The binder covers a largely helical face of a bacterial response regulatory domain-containing protein, where exposed nonpolar side chains are bordered by charged residues and loops. All structures and binding effects described here are predicted by computation, not measured.

Target sequence: MEKGYILVAEDDPVLREVYVKKFSIAGYKIHTANNGEETLTAIEQETPDLLLLDINMPVMDGFSVLEKFPKEERTFPIILLTNFGDDKNRARGEELGADDYFIKSQMTMRKLLEMVDDLMKARRYWNK

Starting binder sequence: MRFSEEELERLIRARFREYREQIGDAFDVARMIAFDFRNPDSVFGGLDEEERRAFYAIVFRVFAEELEAEQ

In silico complex, binder last:
Amino acid sequence: MEKGYILVAEDDPVLREVYVKKFSIAGYKIHTANNGEETLTAIEQETPDLLLLDINMPVMDGFSVLEKFPKEERTFPIILLTNFGDDKNRARGEELGADDYFIKSQMTMRKLLEMVDDLMKARRYWNK
Amino acid sequence: MRFSEEELERLIRARFREYREQIGDAFDVARMIAFDFRNPDSVFGGLDEEERRAFYAIVFRVFAEELEAEQ
């Protein structure tokens, strides 16, 4: 039974490797993107079941990607990844329709996996 | 500050050990090492291009070893 396809948009190579290992061990299919343009290309090639989206990416930042996928127009949840809890970034992410918010410096990978599992479970019921 | 590849590996392995004693989860430890790399005040601040490539190669190797050691 396939758990789903996660696309991870993150420019830090170590963080990408951590996400890939964590979610692969958990049974998810993973694809990565290094910047916003690669993220858009990857989504066009294969729609993910969930997007982990770093706000601070080169070339095109995460807010620009989020703006291209309004909540009403997409079929997948988006979790925004940020380096530090910033009320302005969280408020902007919520305004642009992000489904959840992960603070990389303050939250654990176990918590992120729980958030992903919860959204993937809800998505299955919501889309069917 | 400049490091040979051997010196860099020793520093990275020592940092992994230090964080593992505090945190205990290799996934989170690897993330803390990545945050140190981005912190200009850390021992890893200011690495040149060649040192950065070595840093990533070493961290990936050590992370894989740490995951295997947990099982």
């Amino acid at each position: 039974m396939e758990k789903g396809y996660i696309l991870v948009a993150e420019d830090d190579p170590v963080l990408r490797e951590v996400y890939v290992k964590k979610f692969s061990i958990a049974g998810y299919k993973i694809h990565t993107a290094n910047n916003g343009e690669e993220t858009l290309t990857a989504i066009e090639q294969e729609t993910p079941d969930l997007l982990l989206l770093d706000i601070n990416m080169p070339v095109m930042d995460g807010f620009s990607v989020l703006e291209k996928f309004p909540k009403e127009e997409r079929t997948f949840p988006i979790i925004l990844l940020t380096n530090f809890g910033d009320d302005k970034n969280r408020a902007r992410g919520e305004e642009l329709g992000a489904d959840d918010y992960f603070i990389k410096s303050q939250m654990t990978m176990r918590k992120l996996l729980e958030m992903v599992d919860d959204l993937m479970k809800a998505r299955r019921y919501w889309n069917k | 500050m400049r490091f040979s590849e051997e010196e860099l590996e020793r520093l990275i392995r020592a940092r992994f050990r230090e964080y593992r004693e505090q945190i205990g989860d290799a996934f989170d430890v690897a993330r803390m090492i990545a945050f140190d790399f981005r912190n200009p005040d850390s021992v890893f601040g200011g690495l040149d291009e060649e040192e950065r490539r070595a840093f990533y190669a070493i961290v990936f190797r050590v992370f894989a070893e740490e995951l295997e050691a947990e099982q």

The binder, a 71-residue miniprotein, meets this surface with its second helix (interface positions 27 to 38) and third helix (56 to 67). Each round mutates the binder and compares the variant with the baseline, the best design up to that point.

Round 1 tests Phe60Ile, where the binder's ring rests on target Pro13, Val14 and Glu17. In essence, the mutation boosts predicted binding, and it enters the baseline. Ile60 keeps the same partners, so the contacts do not explain the gain, although a compact branched side chain may fit more easily.

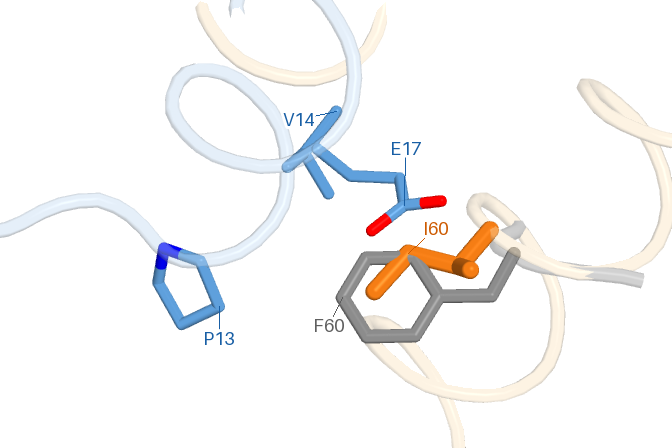
Phe60Ile beside target Pro13, Val14 and Glu17, with the old side chain gray, the new one orange and target residues blue. In every panel, a dashed line is a polar contact in that particular model; the text goes by what most predictions agree on, which may be fewer bonds.

Round 2 combines Phe27Gln and Phe63Val. Phe27 lies against target Val18, Lys21, Lys22 and Met109, and Phe63 against Glu17, Val18 and Lys21. These mutations greatly weaken predicted binding, and the baseline stands. No reliable pose emerges. Both rings probably shield Val18 and the hydrocarbon stems of the lysines, which polar or smaller replacements would do poorly.

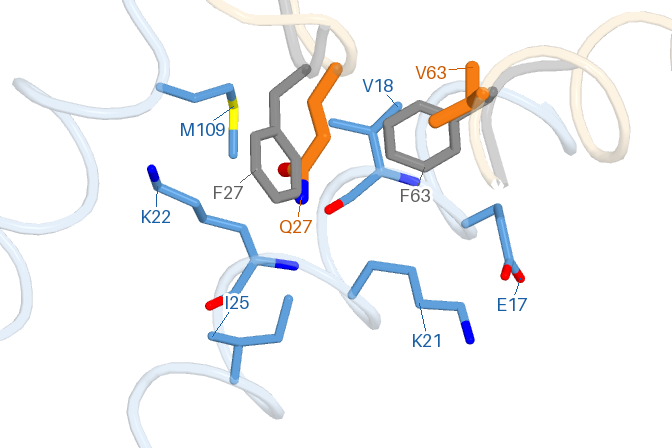
Phe27Gln and Phe63Val, overlaid on the baseline pose, near target Glu17, Val18, Lys21, Lys22 and Met109.

Round 3 tests Arg38Lys, whose original arginine forms salt bridges with target Asp11 and Asp12. The variant looks neither better nor worse in the prediction and is not adopted. Lys38 pairs only with Asp12, suggesting that the Asp11 bridge adds little.

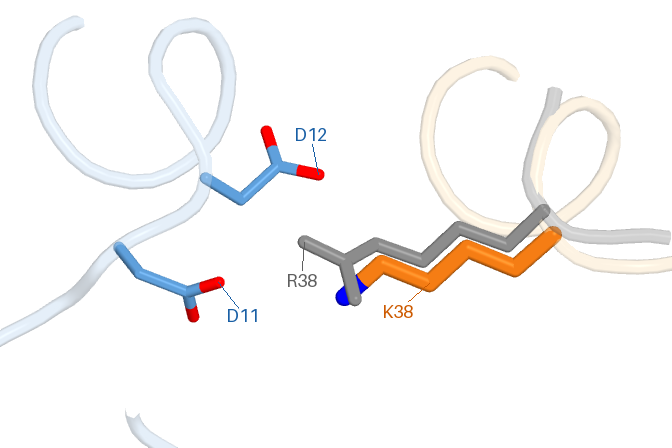
Arg38Lys with target Asp11 and Asp12.

Round 4 combines Arg31Ile, Phe35Leu and Arg38Glu. Besides the Arg38 salt bridges, this affects Phe35, which touches target Leu15 and Lys104, and Arg31, which lies along Leu15, Val18 and Met109 and hydrogen-bonds to the Lys104 and Met107 backbone. With these introduced, predicted binding holds steady, and the baseline stays. Ile31 meets Leu15, Val18, Lys104 and Met109, while Leu35 meets Asn83, Lys104 and Ser105. Glu38 hydrogen-bonds to Asn83 but sits near the like-charged Asp12, so gains and losses may cancel.

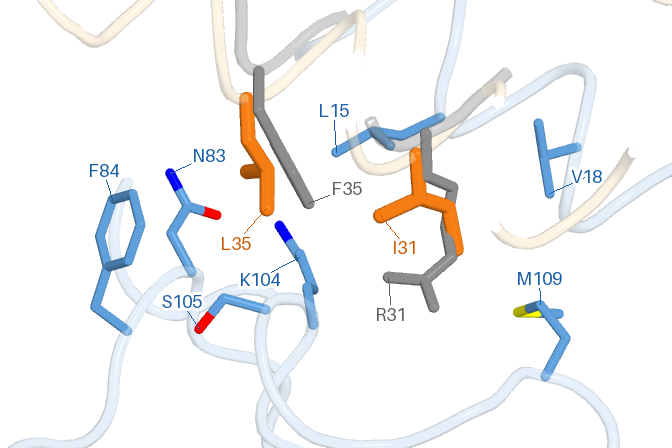
Arg31Ile and Phe35Leu among target Leu15, Val18, Asn83, Lys104, Ser105 and Met109.

Round 5 pairs Phe35Asp with Ile60Gln, replacing side chains that cover target Leu15 and Lys104, and Pro13, Val14 and Glu17, respectively. The modelled interface becomes much weaker, and both mutations are dropped. Asp35 finds no stable partner, while Gln60 hydrogen-bonds to Glu17 but leaves Pro13 and Val14. The new bond apparently cannot repay the lost nonpolar packing.

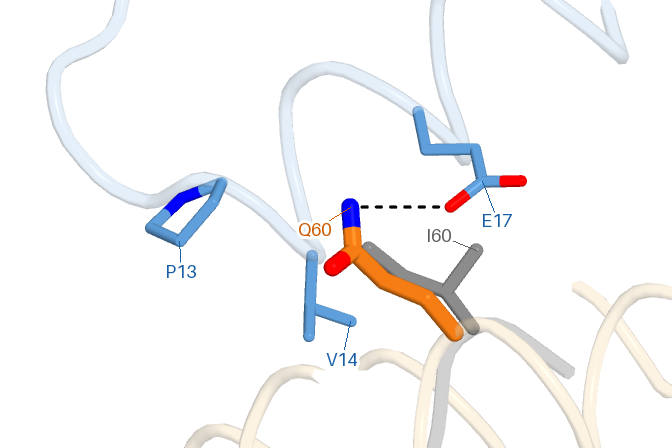
Ile60Gln near target Pro13, Val14 and Glu17.

Round 6 introduces Phe27Met, Asp28Glu and Ile60Met. Phe27 reaches from target Val18 to Met109, Asp28 touches Thr108 and hydrogen-bonds to the Met109 backbone, and Ile60 covers Pro13, Val14 and Glu17. This binder is predicted to grip far less well and is set aside. Glu28 preserves its contacts and the binder's Tyr56 gains a hydrogen bond to Asp12, but Met27 loses Met109 and Met60 loses Pro13. Flexible methionines may fill these sites less snugly.

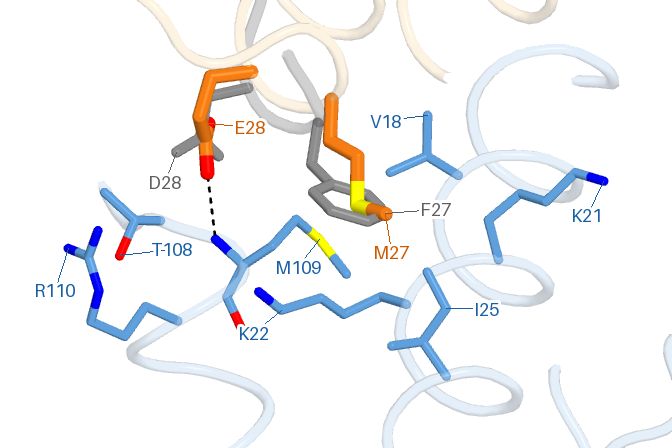
Phe27Met and Asp28Glu near target Val18, Lys21, Lys22, Thr108 and Met109.

Round 7 pairs Ala30Leu with Phe35Glu. Ala30 only grazes target Val14 and Val18, while Phe35 rests on Leu15 and Lys104. The effect is a sharp reduction in predicted binding, leaving the baseline in place. Leu30 reaches both valines, but Ile60 loses Val14, Phe63 loses Val18, and Glu35 makes no lasting contact. Crowding at 30, charge at 35 or both may be responsible.

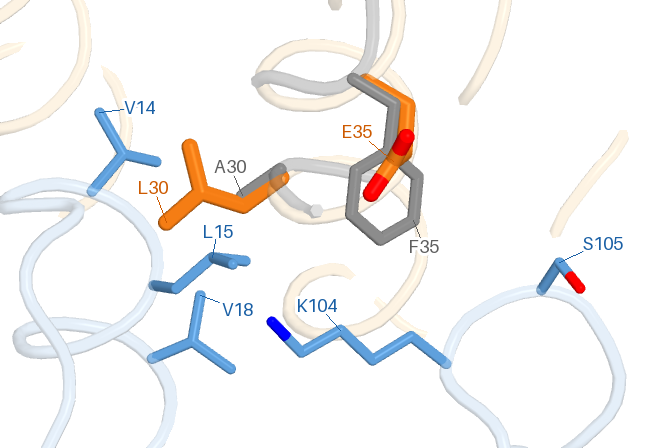
Ala30Leu and Phe35Glu near target Val14, Leu15, Val18, Lys104 and Ser105.

Round 8 combines Ala30Met, Arg31Tyr and Ile60Leu, altering the light touch on target Val14 and Val18, the arginine's packing and backbone bonds around Met109, and the cover over Pro13. The mutations strongly weaken computed binding and are discarded. Met30 meets Val18, and Tyr31 reaches Tyr19 but lacks the backbone bonds. Leu60 loses Pro13 and Phe35 loses Leu15, so the added bulk may displace neighboring side chains.

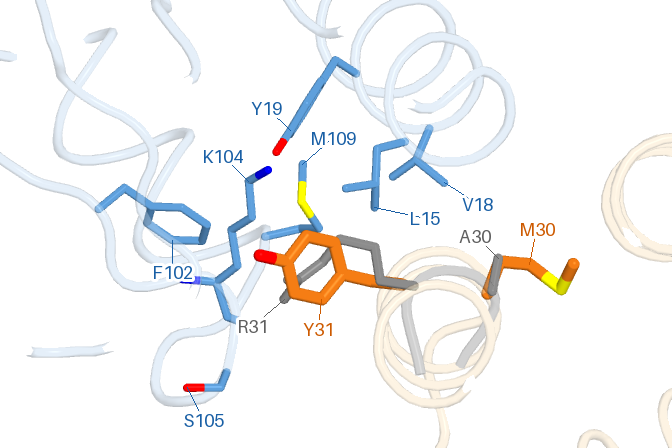
Arg31Tyr and Ala30Met near target Leu15, Val18, Tyr19, Lys104 and Met109.

Round 9 pairs Phe27Trp with Ala30Leu, at two positions bordering target Val18. The variant looks like a far worse binder in the prediction and is not kept. Its placement is uncertain, possibly because the enlarged side chains compete for limited room.

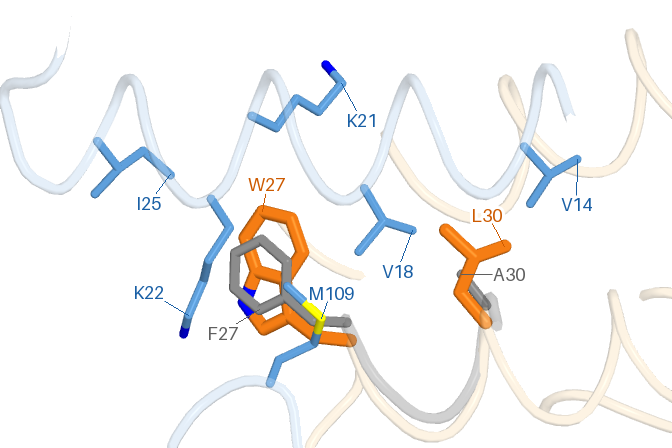
Phe27Trp and Ala30Leu near target Val14, Val18, Lys21, Lys22 and Met109.

Round 10 combines Arg31Ile with Phe37Leu. Arg31 contacts target Leu15, Val18 and Met109 and bonds to the Lys104 and Met107 backbone, whereas Phe37 has no persistent target contact. Introducing them gives tighter predicted binding, and both join the baseline. Ile31 packs against Val18 and Met109, Leu37 stays off the interface, and Phe35 gains Asn83. This greasy site may suit a neutral side chain, though an indirect contribution from Leu37 cannot be excluded.

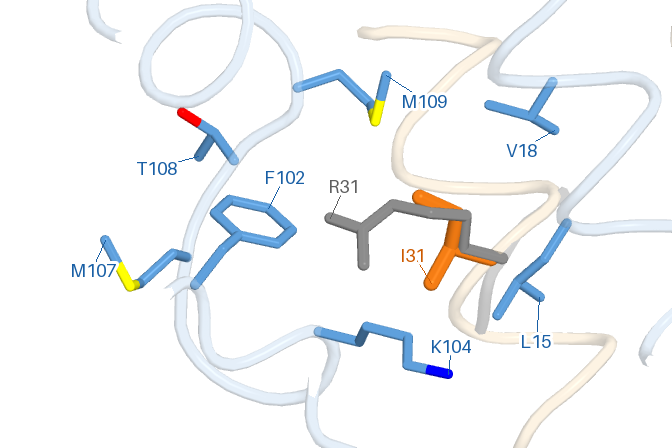
Arg31Ile among target Leu15, Val18, Lys104, Met107 and Met109.

Round 11 revisits Arg38Lys, with the arginine now bridging only to target Asp12. The modelled interface becomes neither stronger nor weaker, so arginine stays. Lysine keeps the bridge, and either positive group seems adequate.

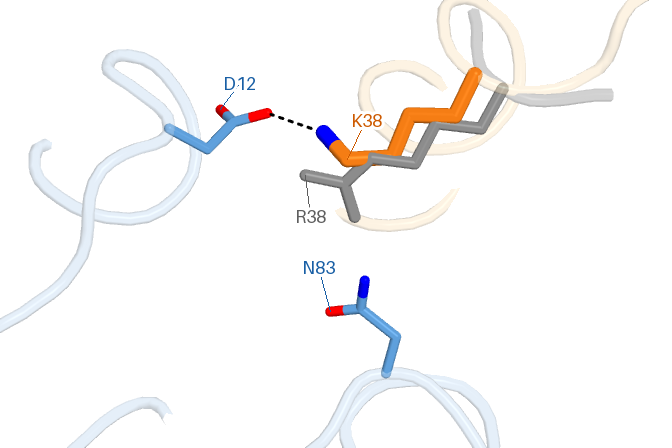
Arg38Lys with target Asp12 and Asn83.

Round 12 introduces Asp28Asn, Arg38Met and Tyr56Phe, whose original residues contact target Thr108 and Met109, Asp12, and Pro13 and Val14, respectively. The predicted grip is far worse, and the baseline is retained. No dependable pose is obtained. Removing two charges and a hydroxyl may cost the polar interactions that orient the binder, but the effects cannot be separated.

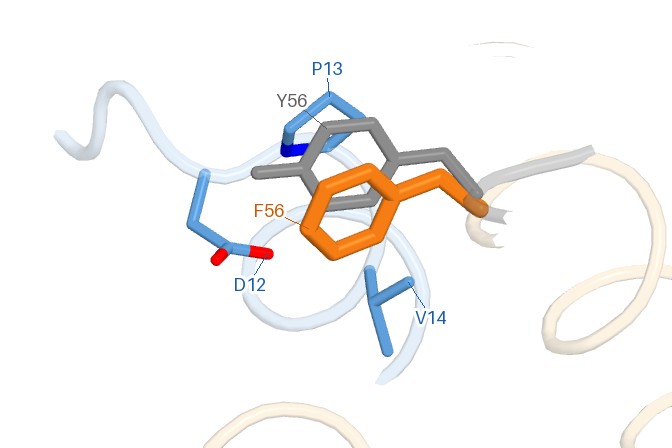
Tyr56Phe, overlaid on the baseline pose, near target Asp12, Pro13 and Val14.

Round 13 combines Phe27Val, Arg38Ala and Leu67Ala. Phe27 and Leu67 both lean on target Lys21, and Arg38 pairs with Asp12. Together they cut predicted binding severely and are rejected. The complex has no well-defined arrangement, plausibly because the shortened side chains remove both packing and a salt bridge.

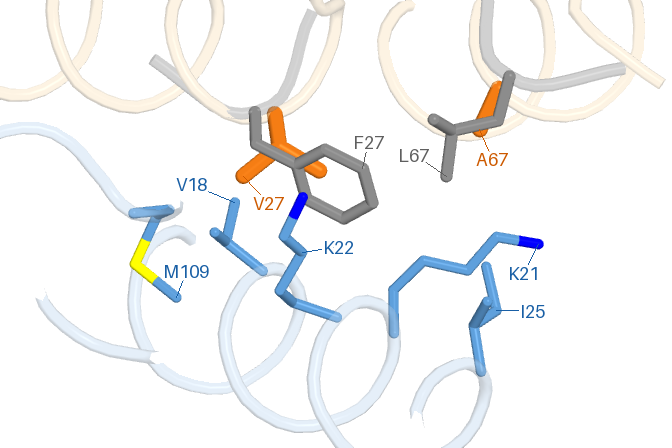
Phe27Val and Leu67Ala near target Val18, Lys21, Lys22 and Met109.

Round 14 tests Ile31Met, at the residue touching target Val18 and Met109. The mutation leaves predicted binding essentially as it is, and isoleucine stays. Met31 additionally reaches Leu15, Phe102 and Lys104. The wider contact brings no evident benefit, perhaps because a flexible chain is costly to immobilize.

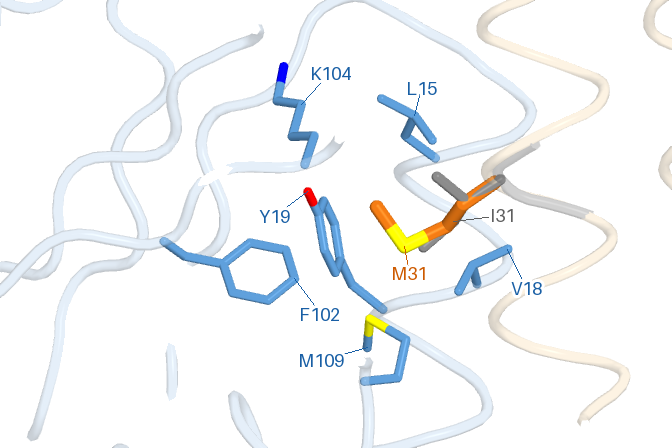
Ile31Met among target Leu15, Val18, Phe102, Lys104 and Met109.

Round 15 pairs Ala30Asn with Tyr56Leu. Ala30 brushes target Val14 and Val18, and Tyr56 covers Pro13 and Val14. The variant looks much worse in the prediction and goes no further. With no trustworthy pose, the cause is uncertain, but a polar amide beside the valines and the loss of a ring are both candidates.

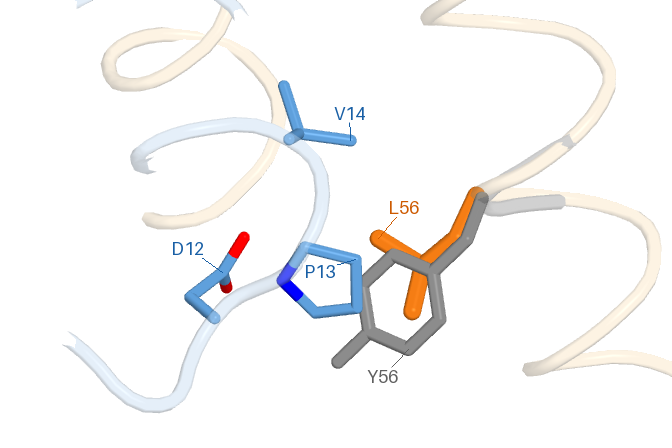
Tyr56Leu, overlaid on the baseline pose, near target Asp12, Pro13 and Val14.

Round 16 introduces Ala34Lys, Val59Ile and Phe63Ser. Ala34 and Val59 both touch target Val14, while Phe63 spans Glu17, Val18 and Lys21. These changes give far looser predicted binding, and the baseline holds. The binder cannot be placed with confidence. Larger residues may crowd Val14, and serine would leave Val18 less covered.

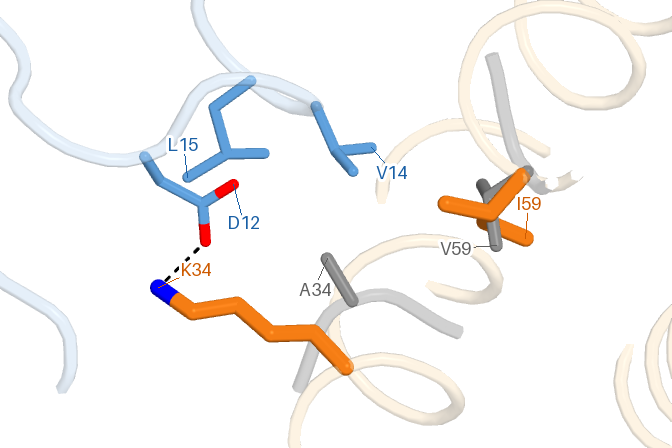
Ala34Lys and Val59Ile near target Asp12, Val14 and Leu15.

Round 17 pairs Arg38Lys, opposite target Asp12, with Phe63Tyr, at the ring over Glu17, Val18 and Lys21. The modelled interface becomes much weaker, and the pair is dropped. Lys38 keeps its salt bridge, but Tyr63 retains only Val18. Since Arg38Lys alone is neutral on this baseline, tyrosine is the likely cause, its hydroxyl perhaps shifting the ring.

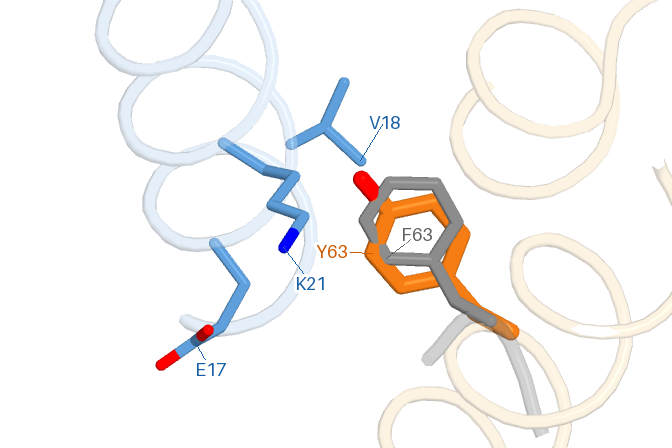
Phe63Tyr near target Glu17, Val18 and Lys21.

Round 18 combines Ile31Val, Phe35Leu and Arg38Lys. Ile31 touches target Val18 and Met109, Phe35 touches Asn83 and Lys104, and Arg38 pairs with Asp12. This binder is predicted to grip better, and all three mutations enter the baseline. Val31 meets Leu15, Lys104 and Met109, Leu35 adds Phe84 and Ser105, and Lys38 keeps its bridge while packing against Asp12 and Asn83. The binder's Ala34 also regains Leu15. Smaller side chains may let the helix settle against the loops, though no single mutation can be credited.

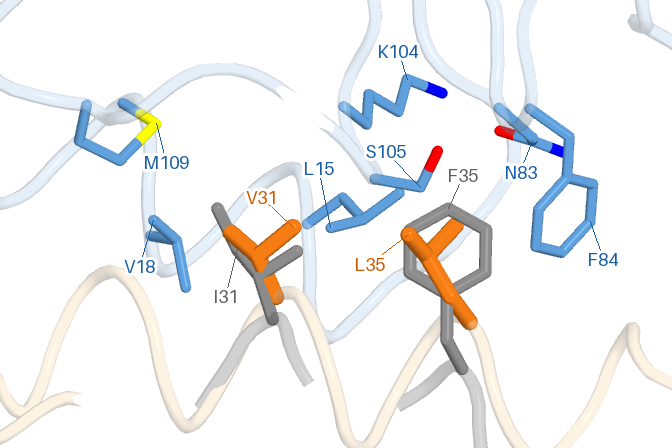
Phe35Leu and Ile31Val among target Leu15, Asn83, Phe84, Lys104, Ser105 and Met109.

The round 18 design is the best overall, with a confidently modelled interface and far better predicted binding than the start. It carries Arg31Val, Phe35Leu, Phe37Leu, Arg38Lys and Phe60Ile.

Final binder sequence: MRFSEEELERLIRARFREYREQIGDAFDVAVMIALDLKNPDSVFGGLDEEERRAFYAIVIRVFAEELEAEQ

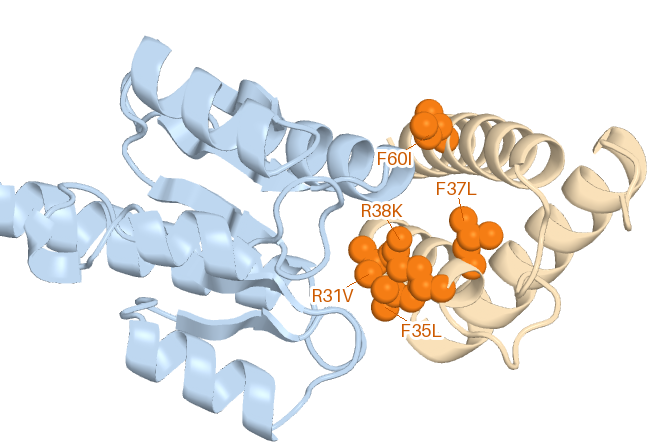
The final complex, with the target pale blue, the binder pale orange and side chains that differ from the start as orange spheres.

Against this target, the predictions favor closely fitted nonpolar packing with polar contacts at the edges. Binder positions 27 and 63 favor phenylalanine over target Val18 and Lys21, and position 60 favors isoleucine over Pro13 and Val14. Position 31 suits an aliphatic residue against Met109, and 35 suits leucine or phenylalanine beside Lys104. Lysine or arginine at 38 complements Asp12. The best design also keeps Asp28 bonded to the Met109 backbone, Tyr56 on Pro13, Leu67 on Lys21, and small residues at 30, 34 and 59 near Val14.

The predictions disfavor replacing either phenylalanine, enlarging position 30, or placing an acid at 35 or a polar residue at 60. Most of this evidence comes from combined mutations, so the preference at any one position remains an inference.